The target is a gamma-glutamylcyclotransferase family protein from an unclassified Microbacterium.

Target sequence: MAEDATELLFVYGLLTRTDLQLDTFGRRIETTPDVLPGYRLGYAEFDMPLVAGLTGMRRHPVAHETDDPLDKLVGDVLELTLAELDAADEYAAPGYRRIRATLESGVDAWVFVPLTPPAVGD

Starting minibinder: SYYEELEEFFKEVEKKLEEYLEKKRPKISEEEYEKLREESFEQLKKERKQVLANMPVKEFLEEYKKLQ

A model of the two together, with the target as the first chain:
Amino acid sequence: MAEDATELLFVYGLLTRTDLQLDTFGRRIETTPDVLPGYRLGYAEFDMPLVAGLTGMRRHPVAHETDDPLDKLVGDVLELTLAELDAADEYAAPGYRRIRATLESGVDAWVFVPLTPPAVGD
Amino acid sequence: SYYEELEEFFKEVEKKLEEYLEKKRPKISEEEYEKLREESFEQLKKERKQVLANMPVKEFLEEYKKLQ
């Protein structure tokens, strides 16, 4: 099982939780803490109309690439099979795309980033 | 924990959804109400998954707390 897990995915949400991993991947996956340089949290307009309408929330946090290598986003790395990475794609779609990034530890990993760059407020 | 706070958040959202549906009920047919209810809870389930998978929970909850 772990012998096929050759893909690294950096996450900063709740994909480290057992119940979400079981729902997404069908198994529990060990995680390793790491840091994504060149990113910080930005904000996008809320694209979840029910939560927005019921709560009044107008924006949500999202990863935002910057030109400053001192910006950092803390998260975890999951070691996945290709099939599991495809399942993660389905969970993140349609609002995200995968990119390749080098983490602070020196490993290369996939990262989900917004398909549309976050809006920059004044 | 932030996860427990997120669970409370979604319980509150679900309660608000029930209140919204109750206000709509007398204004629409029973068939329209049942369809609206079903669609609304399916949408909430989808939005919950997006929050759980795609957002840092602390910062998400901080945005909500600003409205309290």
């Amino acid at each position: 099982m772990a012998e096929d897990a050759t893909e690294l995915l950096f996450v900063y949400g709740l994909l480290t939780r057992t119940d979400l991993q079981l729902d997404t991947f069908g198994r529990r996956i060990e995680t390793t803490p790491d840091v994504l340089p060149g990113y910080r949290l930005g904000y996008a307009e809320f694209d979840m109309p029910l939560v927005a309408g019921l709560t009044g929330m107008r924006r949500h946090p999202v990863a935002h690439e910057t030109d400053d290598p001192l910006d950092k986003l803390v998260g975890d790395v999951l070691e996945l099979t290709l099939a599991e990475l495809d399942a993660a794609d389905e969970y993140a779609a349609p609002g995200y795309r995968r990119i390749r990034a080098t983490l602070e530890s020196g490993v290369d990993a996939w990262v989900f980033v917004p398909l549309t760059p976050p809006a920059v407020g004044d | 924990s932030y996860y427990e706070e997120l669970e409370e958040f979604f319980k509150e959202v679900e309660k608000k959804l029930e209140e919204y549906l109750e206000k709509k009920r007398p204004k629409i047919s029973e068939e329209e109400y049942e369809k609206l209810r079903e669609e609304s809870f399916e949408q909430l389930k989808k939005e919950r998954k997006q929050v759980l998978a795609n957002m840092p929970v602390k910062e998400f909850l901080e945005e909500y707390k600003k409205l309290q």

Every structure and binding outcome here is computed, and none has been measured.

The first variant combines E47R, E59K and L67E. Binder E47 lies against target M48, L50 and V51 and hydrogen-bonds to the backbone of the latter two, while binder E59 touches target L41 and P61, and binder L67 meets target G56 and M57. The predicted consequence for complex formation is a large loss. The variant finds no dependable placement. Arginine probably cannot replace a carboxylate that accepts backbone hydrogen bonds, though any of the three substitutions could be responsible. The starting sequence remains the working design.

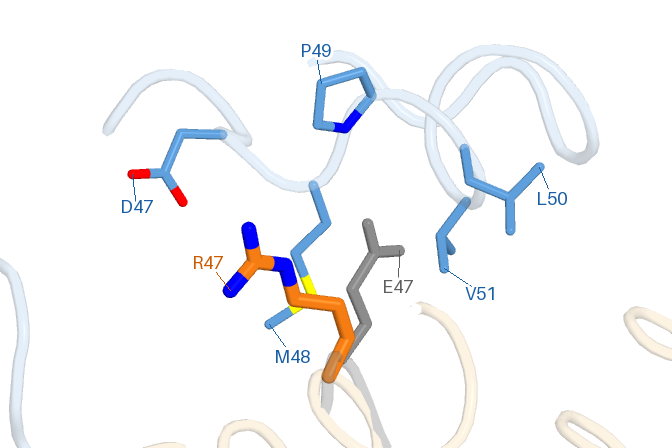
E47R beside target M48, L50 and V51, with the old side chain gray, the new one orange and target residues blue. Each close-up shows one of several predicted models, with close polar atoms joined by dashes; only those that persist from model to model count as bonds in the text.

F10L shrinks a residue in the binder's first helix that only grazes target V51. In the prediction, this leaves binding about as it is. The leucine makes no lasting target contact, and a few contacts appear elsewhere, including binder L6 with target L14. The position seems peripheral, and F10 stays.

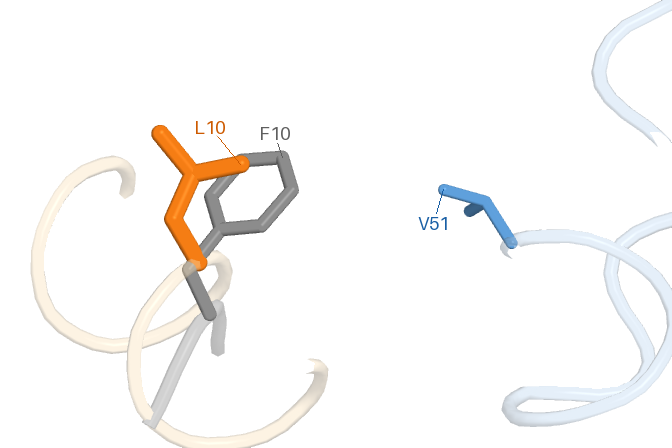
F10L near target V51.

V57N puts an amide in the binder's third helix, where valine rests on target L14. For this variant, the modelled affinity declines steeply. No reliable complex emerges, plausibly because a polar group sits poorly against leucine and asparagine is a weak helix former.

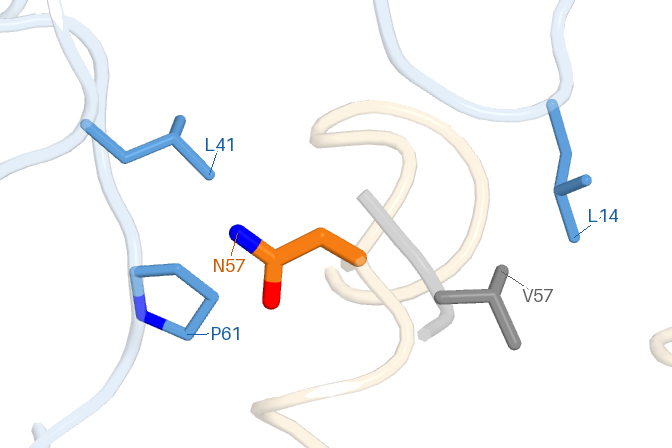
V57N laid onto the earlier design's pose, with target L14, L41 and P61.

Q43F, E47K and E63I come together. Binder Q43 touches target L50, binder E47 holds the backbone of target L50 and V51, and binder E63 lies against target Y43 while forming a salt bridge with target R59. With the binder modified this way, its predicted affinity falls sharply. The docking becomes uncertain. Both glutamates lose the chemistry behind their polar contacts, a likely cost, but no single substitution is isolated.

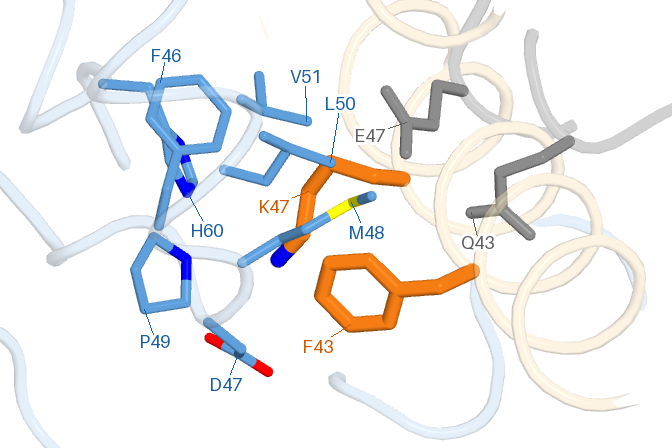
E47K and Q43F with target M48, P49, L50 and V51.

The next variant carries L17M, M55L and E63D. Binder L17 contacts target L50 and L54, M55 in the binder's loop contacts target M48 and H60, and binder E63 pairs with target R59. Interaction with the target is expected to be disfavoured. The model settles on no trustworthy arrangement. Even conservative substitutions alter reach and shape, and the shorter aspartate may struggle to meet the arginine, although the effects cannot be separated.

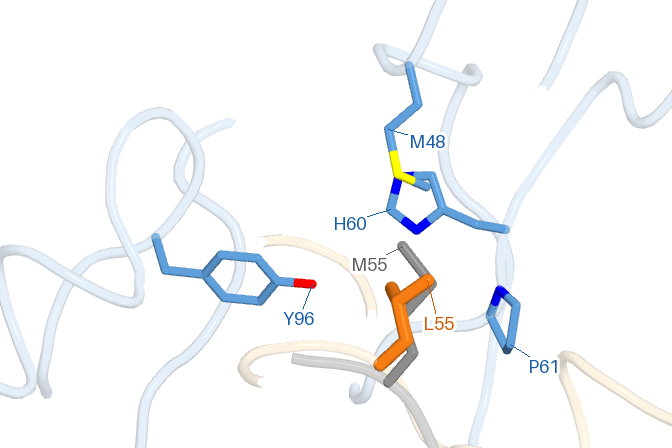
M55L with target M48, H60 and P61.

M55S alone shortens the loop residue that lies against target M48 and H60. The computed effect on complex formation is a loss. Serine hydrogen-bonds to target H60 and the backbone of P61 but gives up the packing on M48. Those bonds apparently do not repay the missing nonpolar contact.

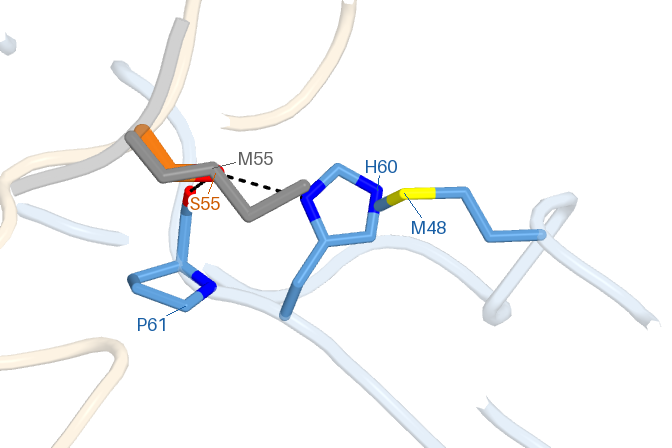
M55S with target M48, H60 and P61.

L17W enlarges the first-helix residue touching target L50 and L54. Predicted binding is essentially unchanged. Tryptophan merely brushes target L54, so its extra surface seems to go unused. The working design keeps leucine.

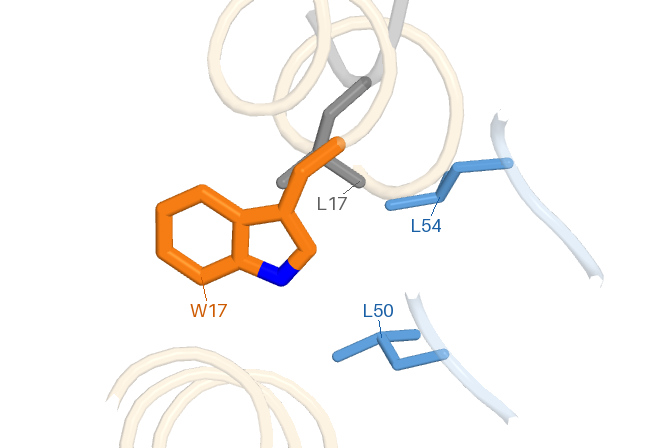
L17W near target L50 and L54.

L17M returns with M55D and P56Y. Besides binder L17 on target L50 and L54 and binder M55 on target M48 and H60, this alters the loop proline nestled against target Y12, L41 and P61. The expected affinity drops a long way. No credible binding mode remains. Adding charge and replacing a compact, rigid proline could both disturb the loop, but the cause is unresolved.

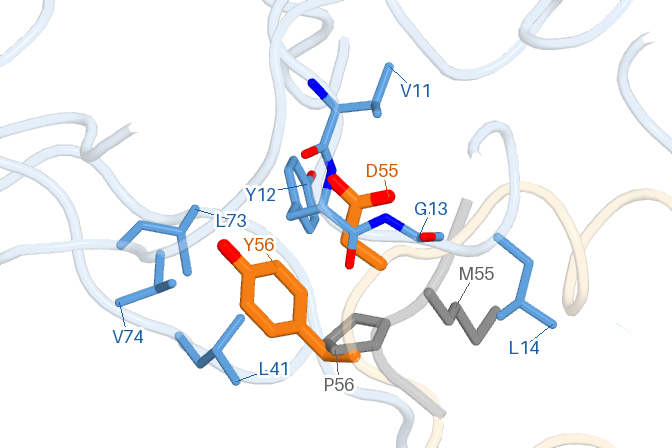
P56Y and M55D laid onto the earlier design's pose, with target residues including Y12, L14 and L41.

M55E places a carboxylate where binder methionine meets target M48 and H60. The binder's modelled affinity falls. Its position on the target becomes doubtful. Glutamate has roughly methionine's length, so this result and the serine variant suggest that nonpolar character matters here.

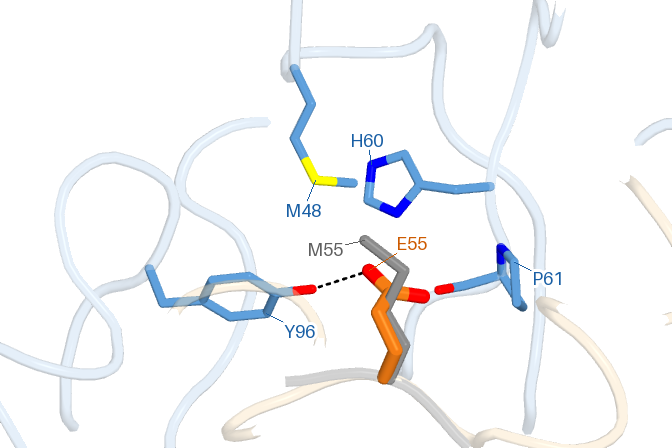
M55E with target M48, H60 and P61.

N54F changes the end of the binder's second helix, where asparagine touches target Y96. Under this substitution, interaction is predicted to be favoured. The ring packs against target Y91, A92 and F112, while binder Q50 loses contact with target M48 and binder A53 with target Y91. Phenylalanine probably covers this aromatic patch better than a small amide can. N54F enters the working design.

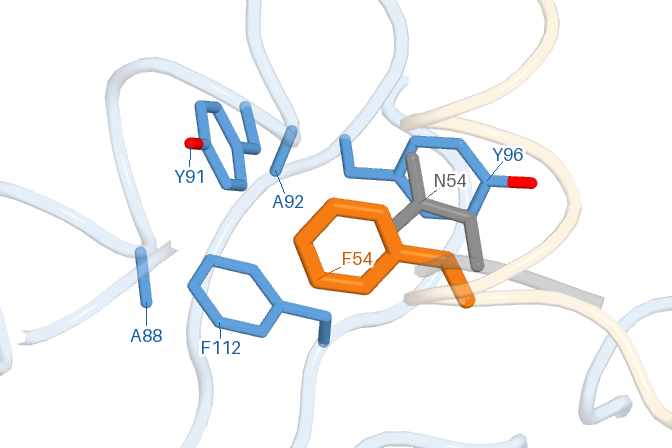
N54F with target Y91, A92, Y96 and F112.

F9H alters a first-helix ring resting on target V51, T55 and M57. The predicted result for complex formation is a loss. Histidine only skims target V51 and T55, and although binder F10 now reaches target V51, that does not compensate. The smaller, more polar ring is probably a poor match for this largely nonpolar surface. F9 stays.

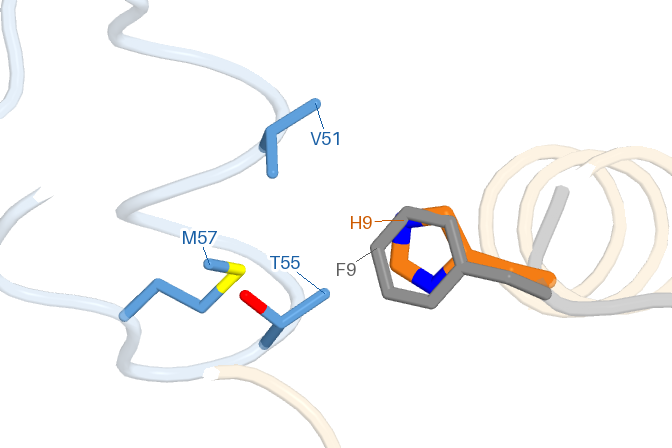
F9H with target V51, T55 and M57.

M55F offers a ring in place of the binder methionine against target M48 and H60. The model leaves binding roughly where it was. Phenylalanine keeps both contacts, while the salt bridge from binder K49 to target D23 disappears. A large nonpolar residue seems sufficient here, with no evident bonus for a ring, and M55 is retained.

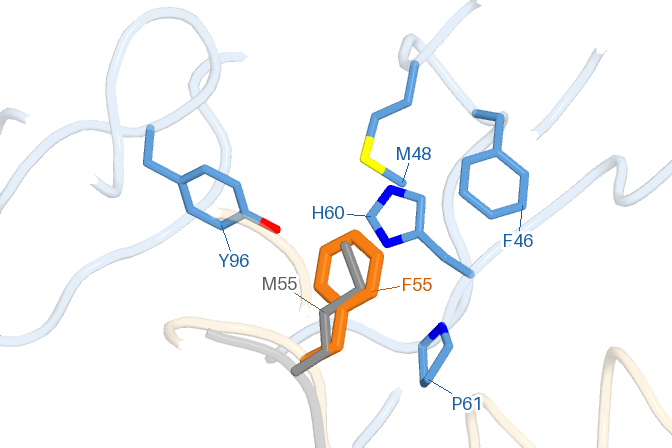
M55F with target F46, M48, H60 and P61.

A53F enlarges a second-helix alanine that touches target L15 in the working design. The computed affinity improves. Phenylalanine keeps L15 and reaches target T24, F25, A88 and Y91, apparently filling a hydrophobic pocket that alanine left vacant. Binder Y3, K46 and F60 also gain contacts. The advance comes despite losing the salt bridge between binder K49 and target D23 and the backbone hydrogen bond between binder L52 and target L14. A53F is carried forward.

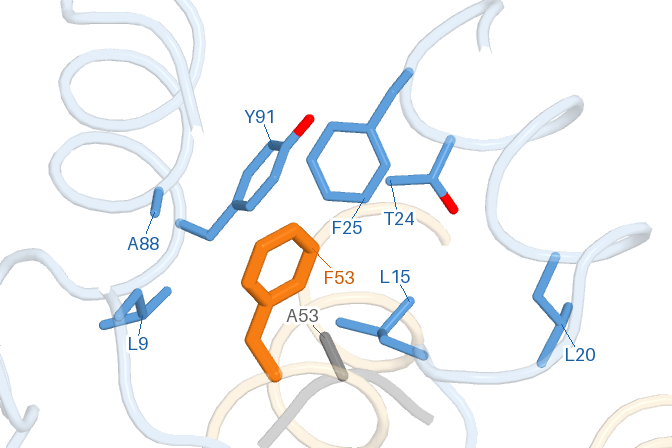
A53F with target L15, T24, F25, A88 and Y91.

Y64W widens a third-helix ring lying on target T55 and M57. The binder's predicted affinity holds steady. Tryptophan touches the same residues, suggesting that either ring covers this surface adequately. The working design is unchanged.

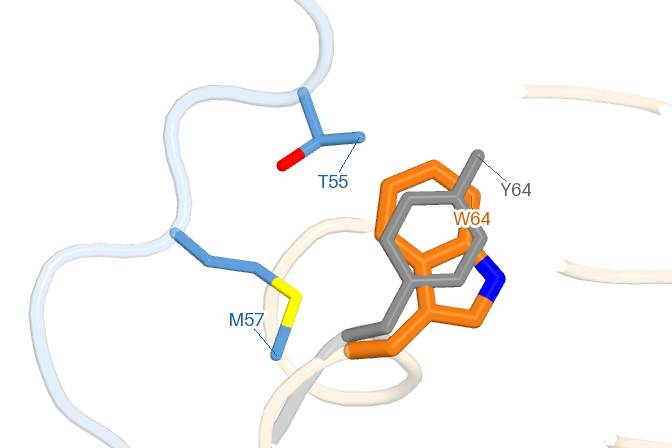
Y64W with target T55 and M57.

Y2T and K16R now accompany Y64W. Binder Y2 has no persistent target contact, binder K16 touches target L54, and binder Y64 rests on target T55 and M57. In the model, interaction is favoured. Binder T2 reaches target L14, binder R16 adds a hydrogen bond to the backbone of target L54, and the tryptophan keeps the tyrosine's partners. Elsewhere, binder K49 hydrogen-bonds to target Y91 and binder M55 gains target P61, while binder F60 leaves target M48. Since Y64W alone made little difference, the first-helix substitutions probably contribute, but neither is isolated. All three join the working design.

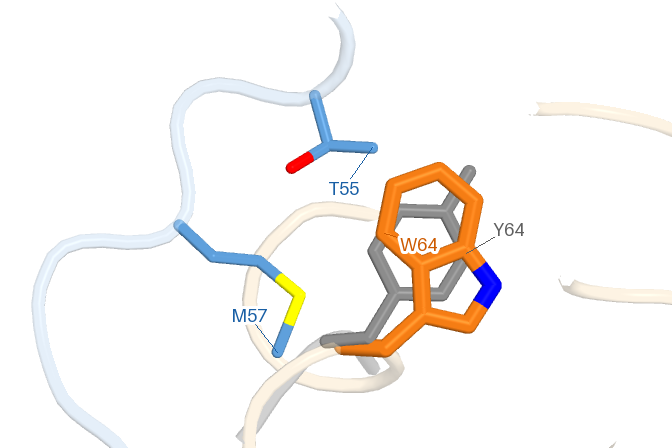
Y64W with target T55 and M57.

Q50A trims a second-helix glutamine that, in the working design, touches target M48 and hydrogen-bonds to the backbone of target Y91. The predicted consequence is a loss of binding. Alanine hardly reaches either, and binder K49 and M55 lose their contacts with target T24 and P61, respectively. Glutamine's length and amide probably help seat this helix, so Q50 stays.

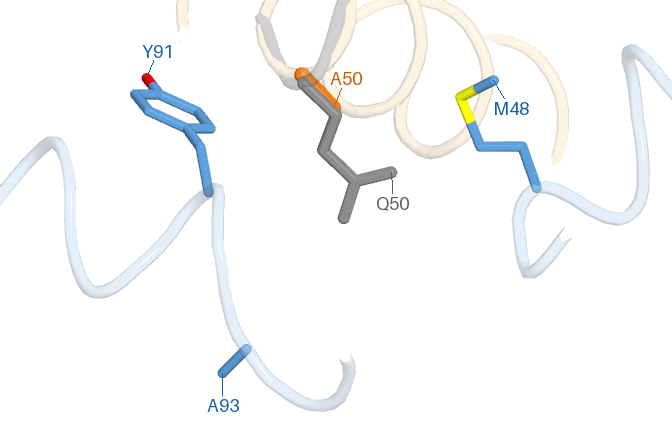
Q50A with target M48, Y91 and A93.

The best design carries Y2T, K16R, A53F, N54F and Y64W. It is predicted to bind far better than the start, with a confidently modelled interface.

Final sequence: STYEELEEFFKEVEKRLEEYLEKKRPKISEEEYEKLREESFEQLKKERKQVLFFMPVKEFLEEWKKLQ

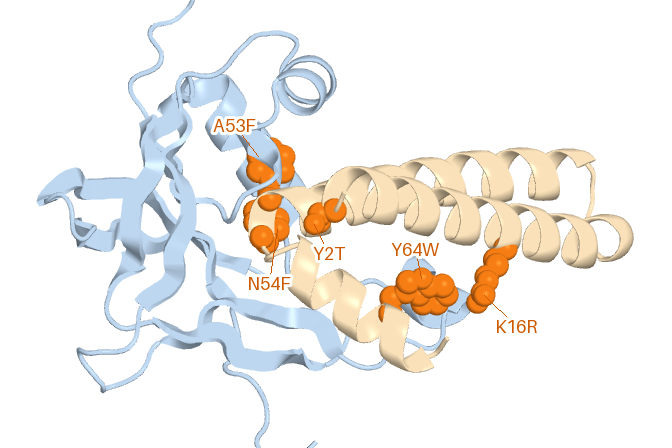
The final complex, with the target pale blue, the binder pale orange and side chains that differ from the start as orange spheres.

Against this target, the predictions favor aromatic side chains at binder position 53, in the pocket around target L15, F25 and Y91, and at binder position 54, against target Y91, Y96 and F112. They also favor nonpolar coverage from binder F9 on target V51 and M57, binder V57 on target L14, and methionine or phenylalanine at binder position 55 on target M48 and H60. Polar replacements at positions 9, 55 and 57 are best avoided, while larger rings at 17 and 64 bring no predicted benefit alone.

Among polar residues, the predictions favor keeping binder Q50 within reach of the target Y91 backbone. Binder T2 and R16 are supported only as part of a combination. Binder E47 on the target L50 and V51 backbone, binder E63 opposite target R59, and binder P56 against target Y12 also look worth preserving, though they were changed only alongside other residues.